User: The target is a CN hydrolase domain-containing protein from Clostridia, possibly just one domain of it.

Target sequence: MNGITVGIRICFEVRFPEYFRELYCQNTDLNVILFYDVSDNNDTDRYNLLKTHLQTRAVENICPILSVSSIAPFQTASTMFVGKSGQIIIECNRNHENLMVCSF

Starting minibinder: MPHKILVEQIRRSEPLDDDDEELVVDEDRVEVRRSSDGSRATFSVYADDGSVSRAYVILDDVKVVPVRRFR

Backbone model:
Amino acid sequence: MNGITVGIRICFEVRFPEYFRELYCQNTDLNVILFYDVSDNNDTDRYNLLKTHLQTRAVENICPILSVSSIAPFQTASTMFVGKSGQIIIECNRNHENLMVCSF
Amino acid sequence: MPHKILVEQIRRSEPLDDDDEELVVDEDRVEVRRSSDGSRATFSVYADDGSVSRAYVILDDVKVVPVRRFR
């Protein structure tokens, strides 16, 4: 009863709502998405698309999402925390060392 | 009560605590661990150049739902 259930998804899984609906059905309190997907260039279009997916997956399942993305050579997704309303609460600068502190 | 998240997006990694339980994730570039007392989950994403992004989710009791794909 005490404690927090954390869901895990990886990279491309953000593109498919059913993967996150499955987490919702397991009553996750936080969904963590891990991105190792990188690009040879600073692909702003792909970054913006992934951000839209993250916001949608958070609001539709009423569950905050923590995105964690490796730095190099170019991040496609940024490391960010999205609230359960779909708002981006805090976001690291892509392609730079950063520290982020948030709570939920 | 709020739960704290600390995220490091850095070019070097430190070794994780040897006592942490590694949870199975079928992906070599990703590591998920849970502390032995259950108060912390650690999520790591590694790049080829040795850089890492690592999130520490500080909780009273962490239950991690593993990655699963539909067929």

All structures and binding outcomes here are computed predictions, not experimental measurements.

What does I10L/L59F do to the binder?

Advisor: It is predicted to boost binding, and becomes the parent sequence. Binder Leu10 only grazes target Ile71 and Glu97, as isoleucine does. At binder position 59, leucine rests against target Ile4 and Phe104, while phenylalanine lies along Asn2, Gly3 and Ile4. A flat ring may cover this stretch better, though neither mutation is tested alone.

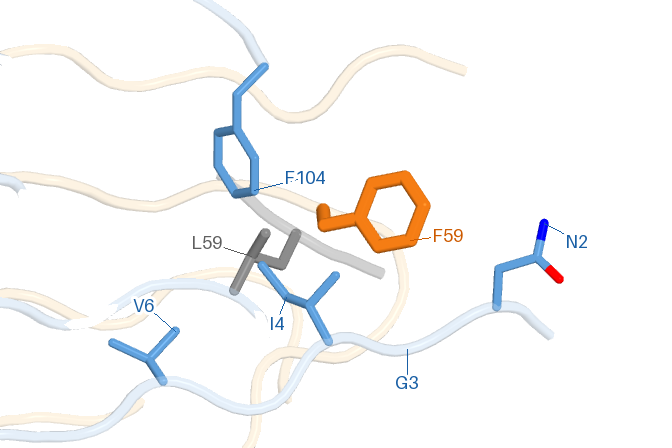
L59F near target Asn2, Gly3, Ile4 and Phe104, with the old side chain gray, the new one orange and target residues blue. Here and below, any dashes link polar atoms that lie close in one sampled model; the text follows the consensus of the predictions, so the two can differ.

User: What about I5K/R69N?

Advisor: The calculation strongly disfavors it. Binder Ile5 nestles among target Leu66, Phe81, Cys102 and Phe104, with a backbone hydrogen bond to Cys102. Lys5 keeps no lasting contact and the pose shifts, although binder Asn69 gains a hydrogen bond to target Glu22. A charge probably suits that hydrophobic patch poorly.

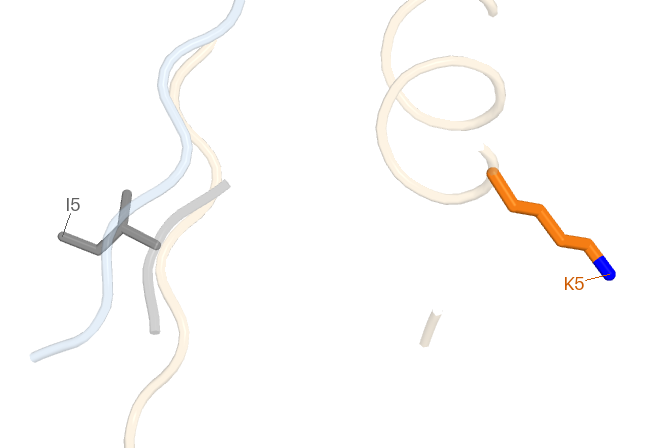
I5K, with the parent binder laid onto the new pose and no target residue near enough to draw.

User: And I5Q/L6S?

Advisor: This mutant underperforms in silico. Binder Gln5 leaves the hydrophobic patch for target Leu99 and Val101 as the pose moves, and Ser6 loses leucine's faint contact with target Met100 and Val101. Both polar replacements of Ile5 abandon its site, suggesting that it anchors the strand, though each comes with a second mutation.

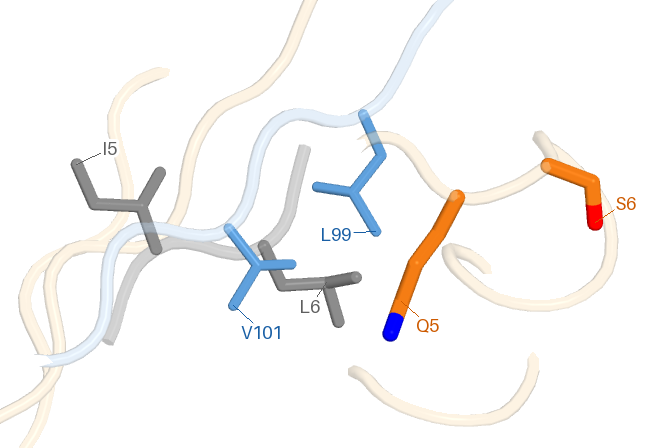
I5Q/L6S near target Leu99 and Val101, with the parent binder laid onto the new pose.

User: How does R11E/F43D fare?

Advisor: It comes out far behind in the prediction, with no reliable pose. In the parent, binder Arg11 lies against target Ile71 and Glu97 and hydrogen-bonds to the Asn95 backbone, while binder Phe43 covers target Val6, Ile8 and Val32. Glutamate might repel Glu97, and aspartate would be costly to bury among hydrocarbons. Either could be responsible.

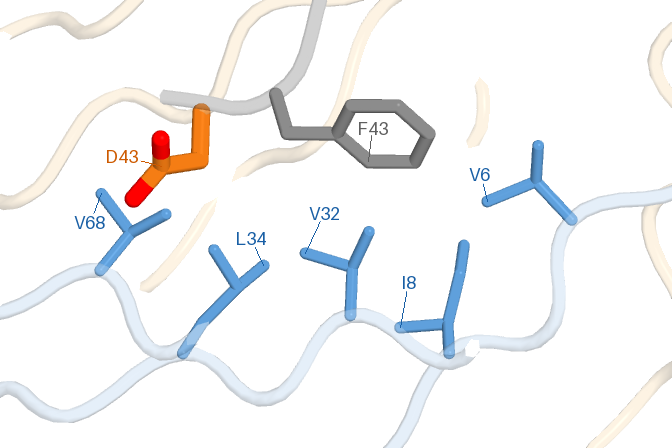
F43D near target Val6, Ile8 and Val32, with the mutant laid onto the parent's pose.

User: What happens with V45Y/D60Y?

Advisor: The pair is predicted to diminish binding. Binder Val45 sits against target Leu34, Tyr36 and Val68. Tyr45 reaches further, to Phe35, Ser69 and Ser70, and hydrogen-bonds to the Val68 backbone. However, binder Arg29 loses target Tyr36, and Tyr60 gives up aspartate's contact with target Asn2. The larger ring at 45 may displace its neighbors.

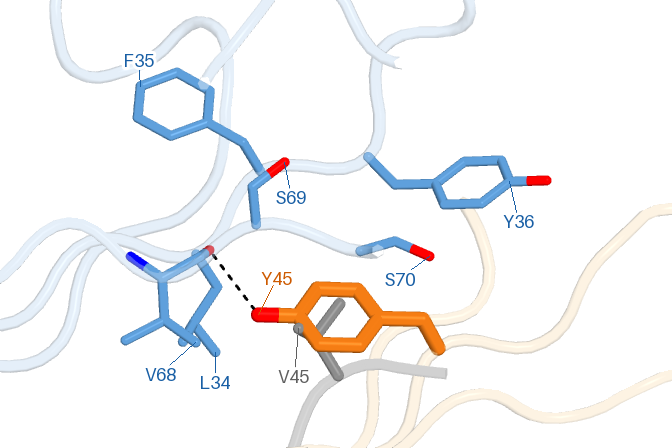
V45Y among target Leu34, Phe35, Tyr36, Val68, Ser69 and Ser70.

User: What does V67W do?

Advisor: The prediction is essentially unchanged. Binder Val67 only brushes target Arg9, whereas tryptophan lies against Ile8 and Ile10 and hydrogen-bonds to Glu13. This loop position seems to have room for a large ring, but the added contacts bring no clear benefit.

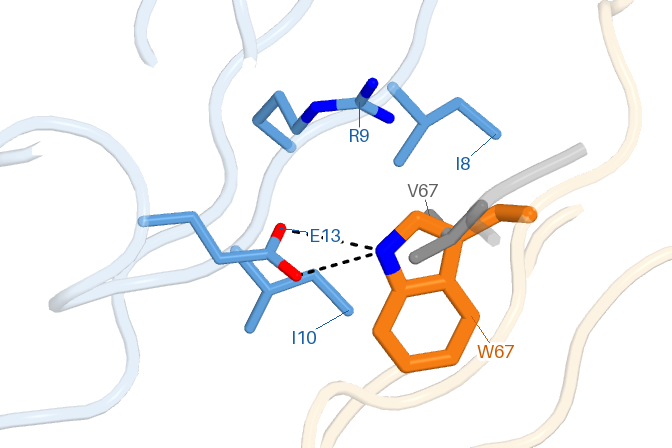
V67W beside target Ile8, Arg9, Ile10 and Glu13.

User: How about R29I/S53I?

Advisor: It is predicted to destabilize the complex substantially. Binder position 29 touches target Tyr36 either way. Binder Ser53 hydrogen-bonds to the target Ser69 backbone, and isoleucine replaces that bond with packing against Val68 through Ile71. Covering a backbone polar group without giving it a partner could be costly, though losing Arg29 may also matter.

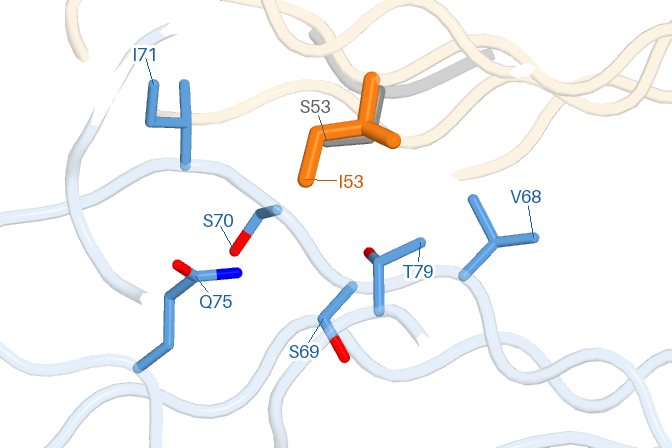
S53I near target Val68, Ser69, Ser70 and Ile71.

User: And V7I/V32L?

Advisor: It comes out about level with the parent sequence. Binder Ile7 keeps valine's contacts with target Leu66, Thr79 and Met100, including the backbone bond to Met100, and binder Leu32 still meets target Ile8. Both sites appear to tolerate a slightly larger aliphatic side chain.

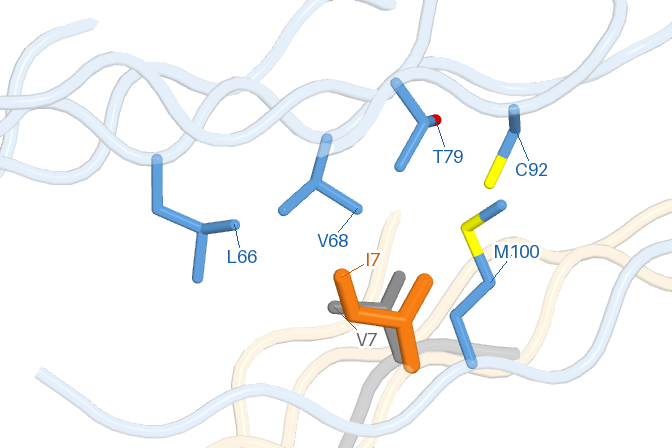
V7I near target Leu66, Thr79 and Met100.

User: What is the effect of R54F?

Advisor: The calculation disfavors it. Either residue at binder position 54 scarcely reaches target Val68, so the local contacts do not explain the result. Elsewhere, binder Val57 and Phe59 lose target Leu30 and Gly3, respectively, which hints at an indirect effect.

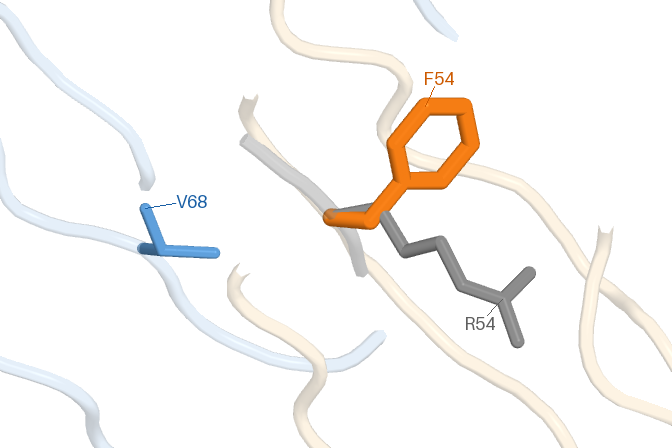
R54F with target Val68.

User: What about V45Y/A47M?

Advisor: This combination comes out behind in the prediction. Binder Tyr45 again extends to target Ser69 and Ser70 and bonds to the Val68 backbone, and Met47 rests on target Ser70, which alanine only skims. Meanwhile, binder Ile5 loses target Leu66 and Phe81. Both Tyr45 mutants trail the parent, so excess bulk there is a plausible, unproven cause.

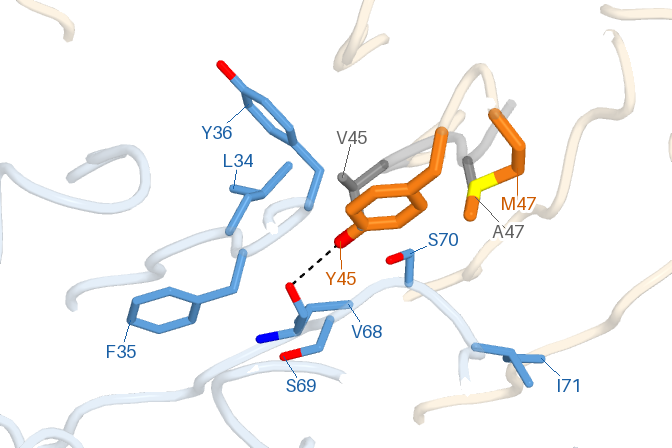
V45Y/A47M near target Leu34, Tyr36, Val68, Ser69 and Ser70.

User: How does R54H/F59W compare?

Advisor: Predicted binding stays about the same. Binder His54 has no consistent target contact, where arginine has very little. Binder Trp59 keeps target Gly3 and Ile4 and trades Asn2 for Phe104, while binder His3 loses its hydrogen bonds to Phe104. Position 59 seems to accept either aromatic.

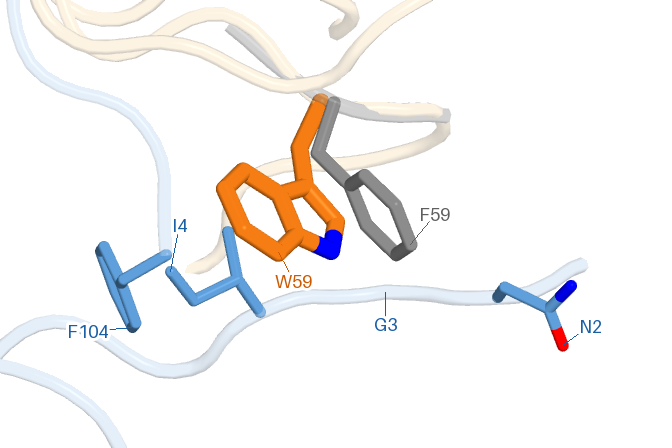
F59W near target Asn2, Gly3, Ile4 and Phe104.

User: What does E8R/K63R do?

Advisor: It outperforms the parent sequence in silico and replaces it. Binder Arg63 retains lysine's backbone bonds to target Ile4 and Val6 and adds a hydrogen bond to Thr5. Binder Arg8, like glutamate, hardly touches target Asn98 and Leu99. Salt bridges also appear from binder Arg12 to target Glu97 and from binder Arg68 to target Glu22. The new bond or the added positive charge may help, but their effects cannot be separated.

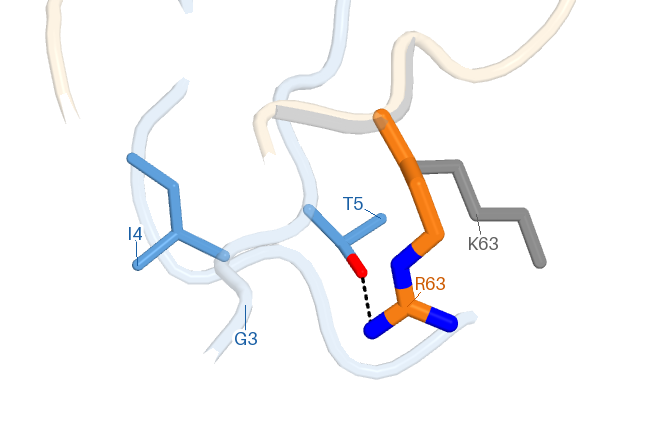
K63R beside target Gly3, Ile4 and Thr5.

User: And R29Q/F43I?

Advisor: This mutant underperforms by a wide margin in silico. Binder Gln29 hydrogen-bonds to target Tyr36 in place of arginine's packing. Binder Ile43 keeps target Ile8 and picks up Leu34 but loses Val6 and Val32, and the pose shifts. Isoleucine may be a poor shape for the space the ring fills, although Gln29 could contribute.

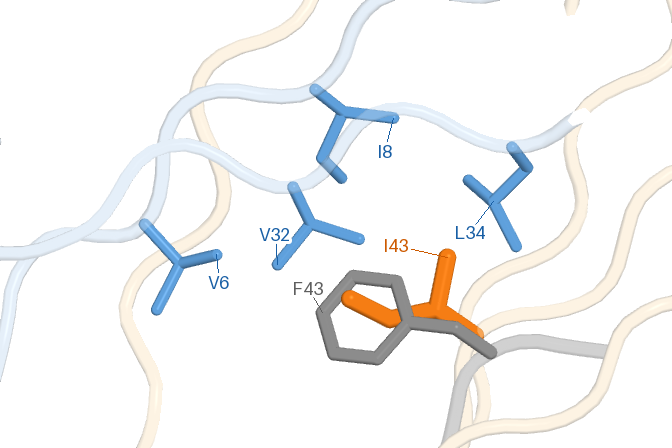
F43I among target Val6, Ile8, Val32 and Leu34.

User: What happens with K4G?

Advisor: It is predicted to diminish binding sharply. Binder position 4 has only marginal contact with target Cys102 and Ser103, before and after. It lies between binder His3 and Ile5, though, in a strand that pairs with the target, and flexible glycine may loosen that strand. Consistent with this, His3 loses a hydrogen bond to target Phe104, and binder Gln9 loses its packing against target Ile71 and Asn98.

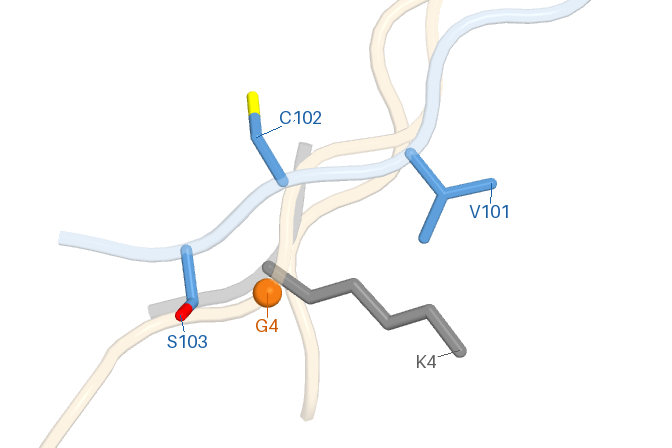
K4G near target Val101, Cys102 and Ser103.

User: How about R11L/F43L?

Advisor: It is heavily disfavored by the calculation. Binder Leu11 preserves the contacts with target Ile71 and Glu97 but loses arginine's bond to the Asn95 backbone. Binder Leu43 touches target Val32 and Leu34, giving up Val6 and Ile8. Either loss could matter, and hydrophobicity alone again seems insufficient at 43.

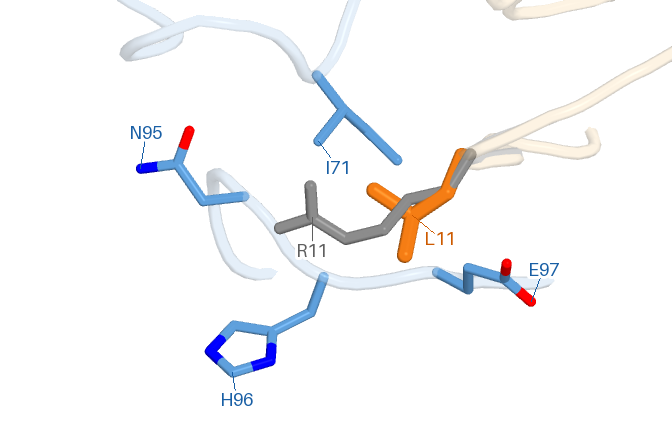
R11L near target Ile71, Asn95, His96 and Glu97.

User: What does M1G do?

Advisor: It comes out ahead in the prediction and is the new parent sequence. Binder Met1 has no stable target contact, Gly1 only brushes target Ser103 and Phe104, and the salt bridge from binder Arg12 to target Glu97 disappears. The contacts offer no clear explanation for the gain.

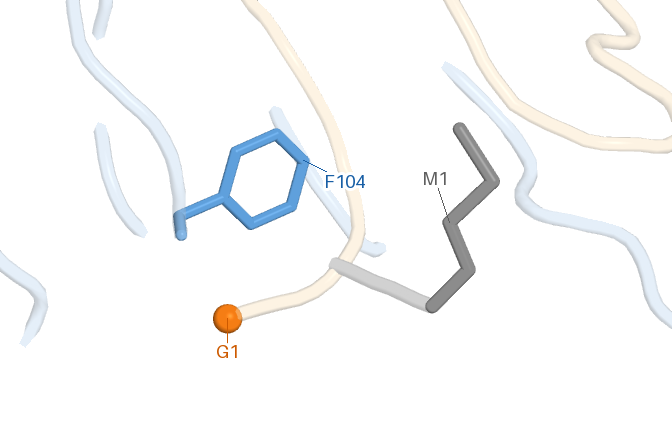
M1G near target Phe104, with the parent binder laid onto the new pose.

User: And D28N/F70L?

Advisor: The calculation shows little difference. Binder position 28 stays clear of the target with either residue. Binder Leu70 loses phenylalanine's contacts with target Ile10 and Glu13, which suggests that this end of the binder contributes little.

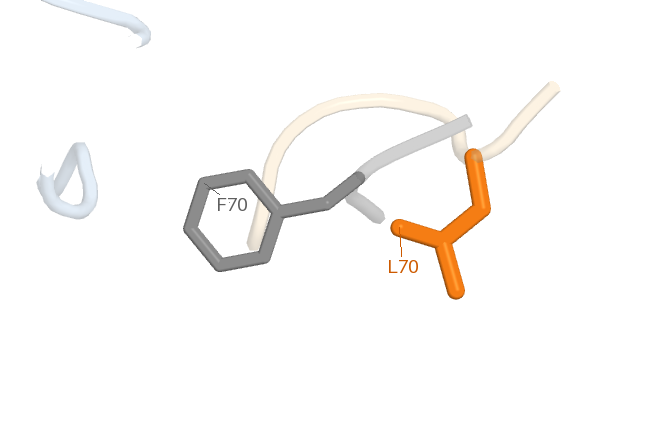
F70L, with the parent binder laid onto the new pose and no target residue near enough to draw.

User: What about F43Y?

Advisor: It is predicted to destabilize the complex greatly. Binder Tyr43 keeps target Val6 and Ile8 but swaps Val32 for Leu34, and the pose shifts. The only chemical difference is a hydroxyl, which probably fits poorly on this nonpolar surface. As a single mutation, it shows the position's sensitivity directly.

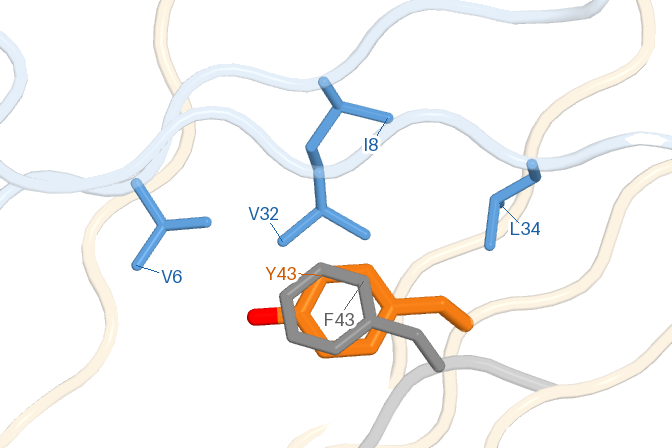
F43Y among target Val6, Ile8, Val32 and Leu34.

User: Which design is best overall, and what does this target want?

Advisor: The best carries M1G/E8R/I10L/L59F/K63R. It comes out far ahead of the start in the prediction, with a confidently modelled interface.

Its sequence is: GPHKILVRQLRRSEPLDDDDEELVVDEDRVEVRRSSDGSRATFSVYADDGSVSRAYVIFDDVRVVPVRRFR

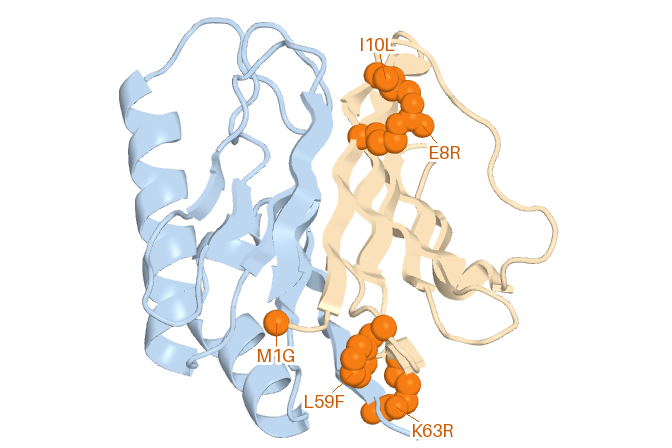
The whole final complex, with the target pale blue, the binder pale orange and side chains that differ from the start as orange spheres.

The predictions favor a binder that pairs its backbone with both ends of the target chain. Binder His3, Ile5, Val7 and Gln9 run along target Phe104, Cys102, Met100 and Asn98, while binder Asp61, Arg63 and Val65 pair with target Asn2, Ile4 and Val6.

Between these edges, they favor closely fitted hydrophobic side chains: binder Phe43 on target Val6, Ile8 and Val32; binder Ile5 against target Leu66, Phe81 and Phe104; valine or isoleucine at binder position 7; and a compact binder Val45 by target Leu34 and Tyr36. Phenylalanine or tryptophan at binder position 59 suits target Gly3 and Ile4. Binder Ser53 and Arg11, which bond to the backbones of target Ser69 and Asn95, appear worth keeping, as does binder Arg29 against target Tyr36.

The clearest mutations to avoid are F43Y, K4G and R54F, each disfavored alone. Paired mutations also argue against other replacements at binder position 43, polar residues at 5 and tyrosine at 45. Adding contacts at 67 or removing them at 70 leaves predicted binding about the same.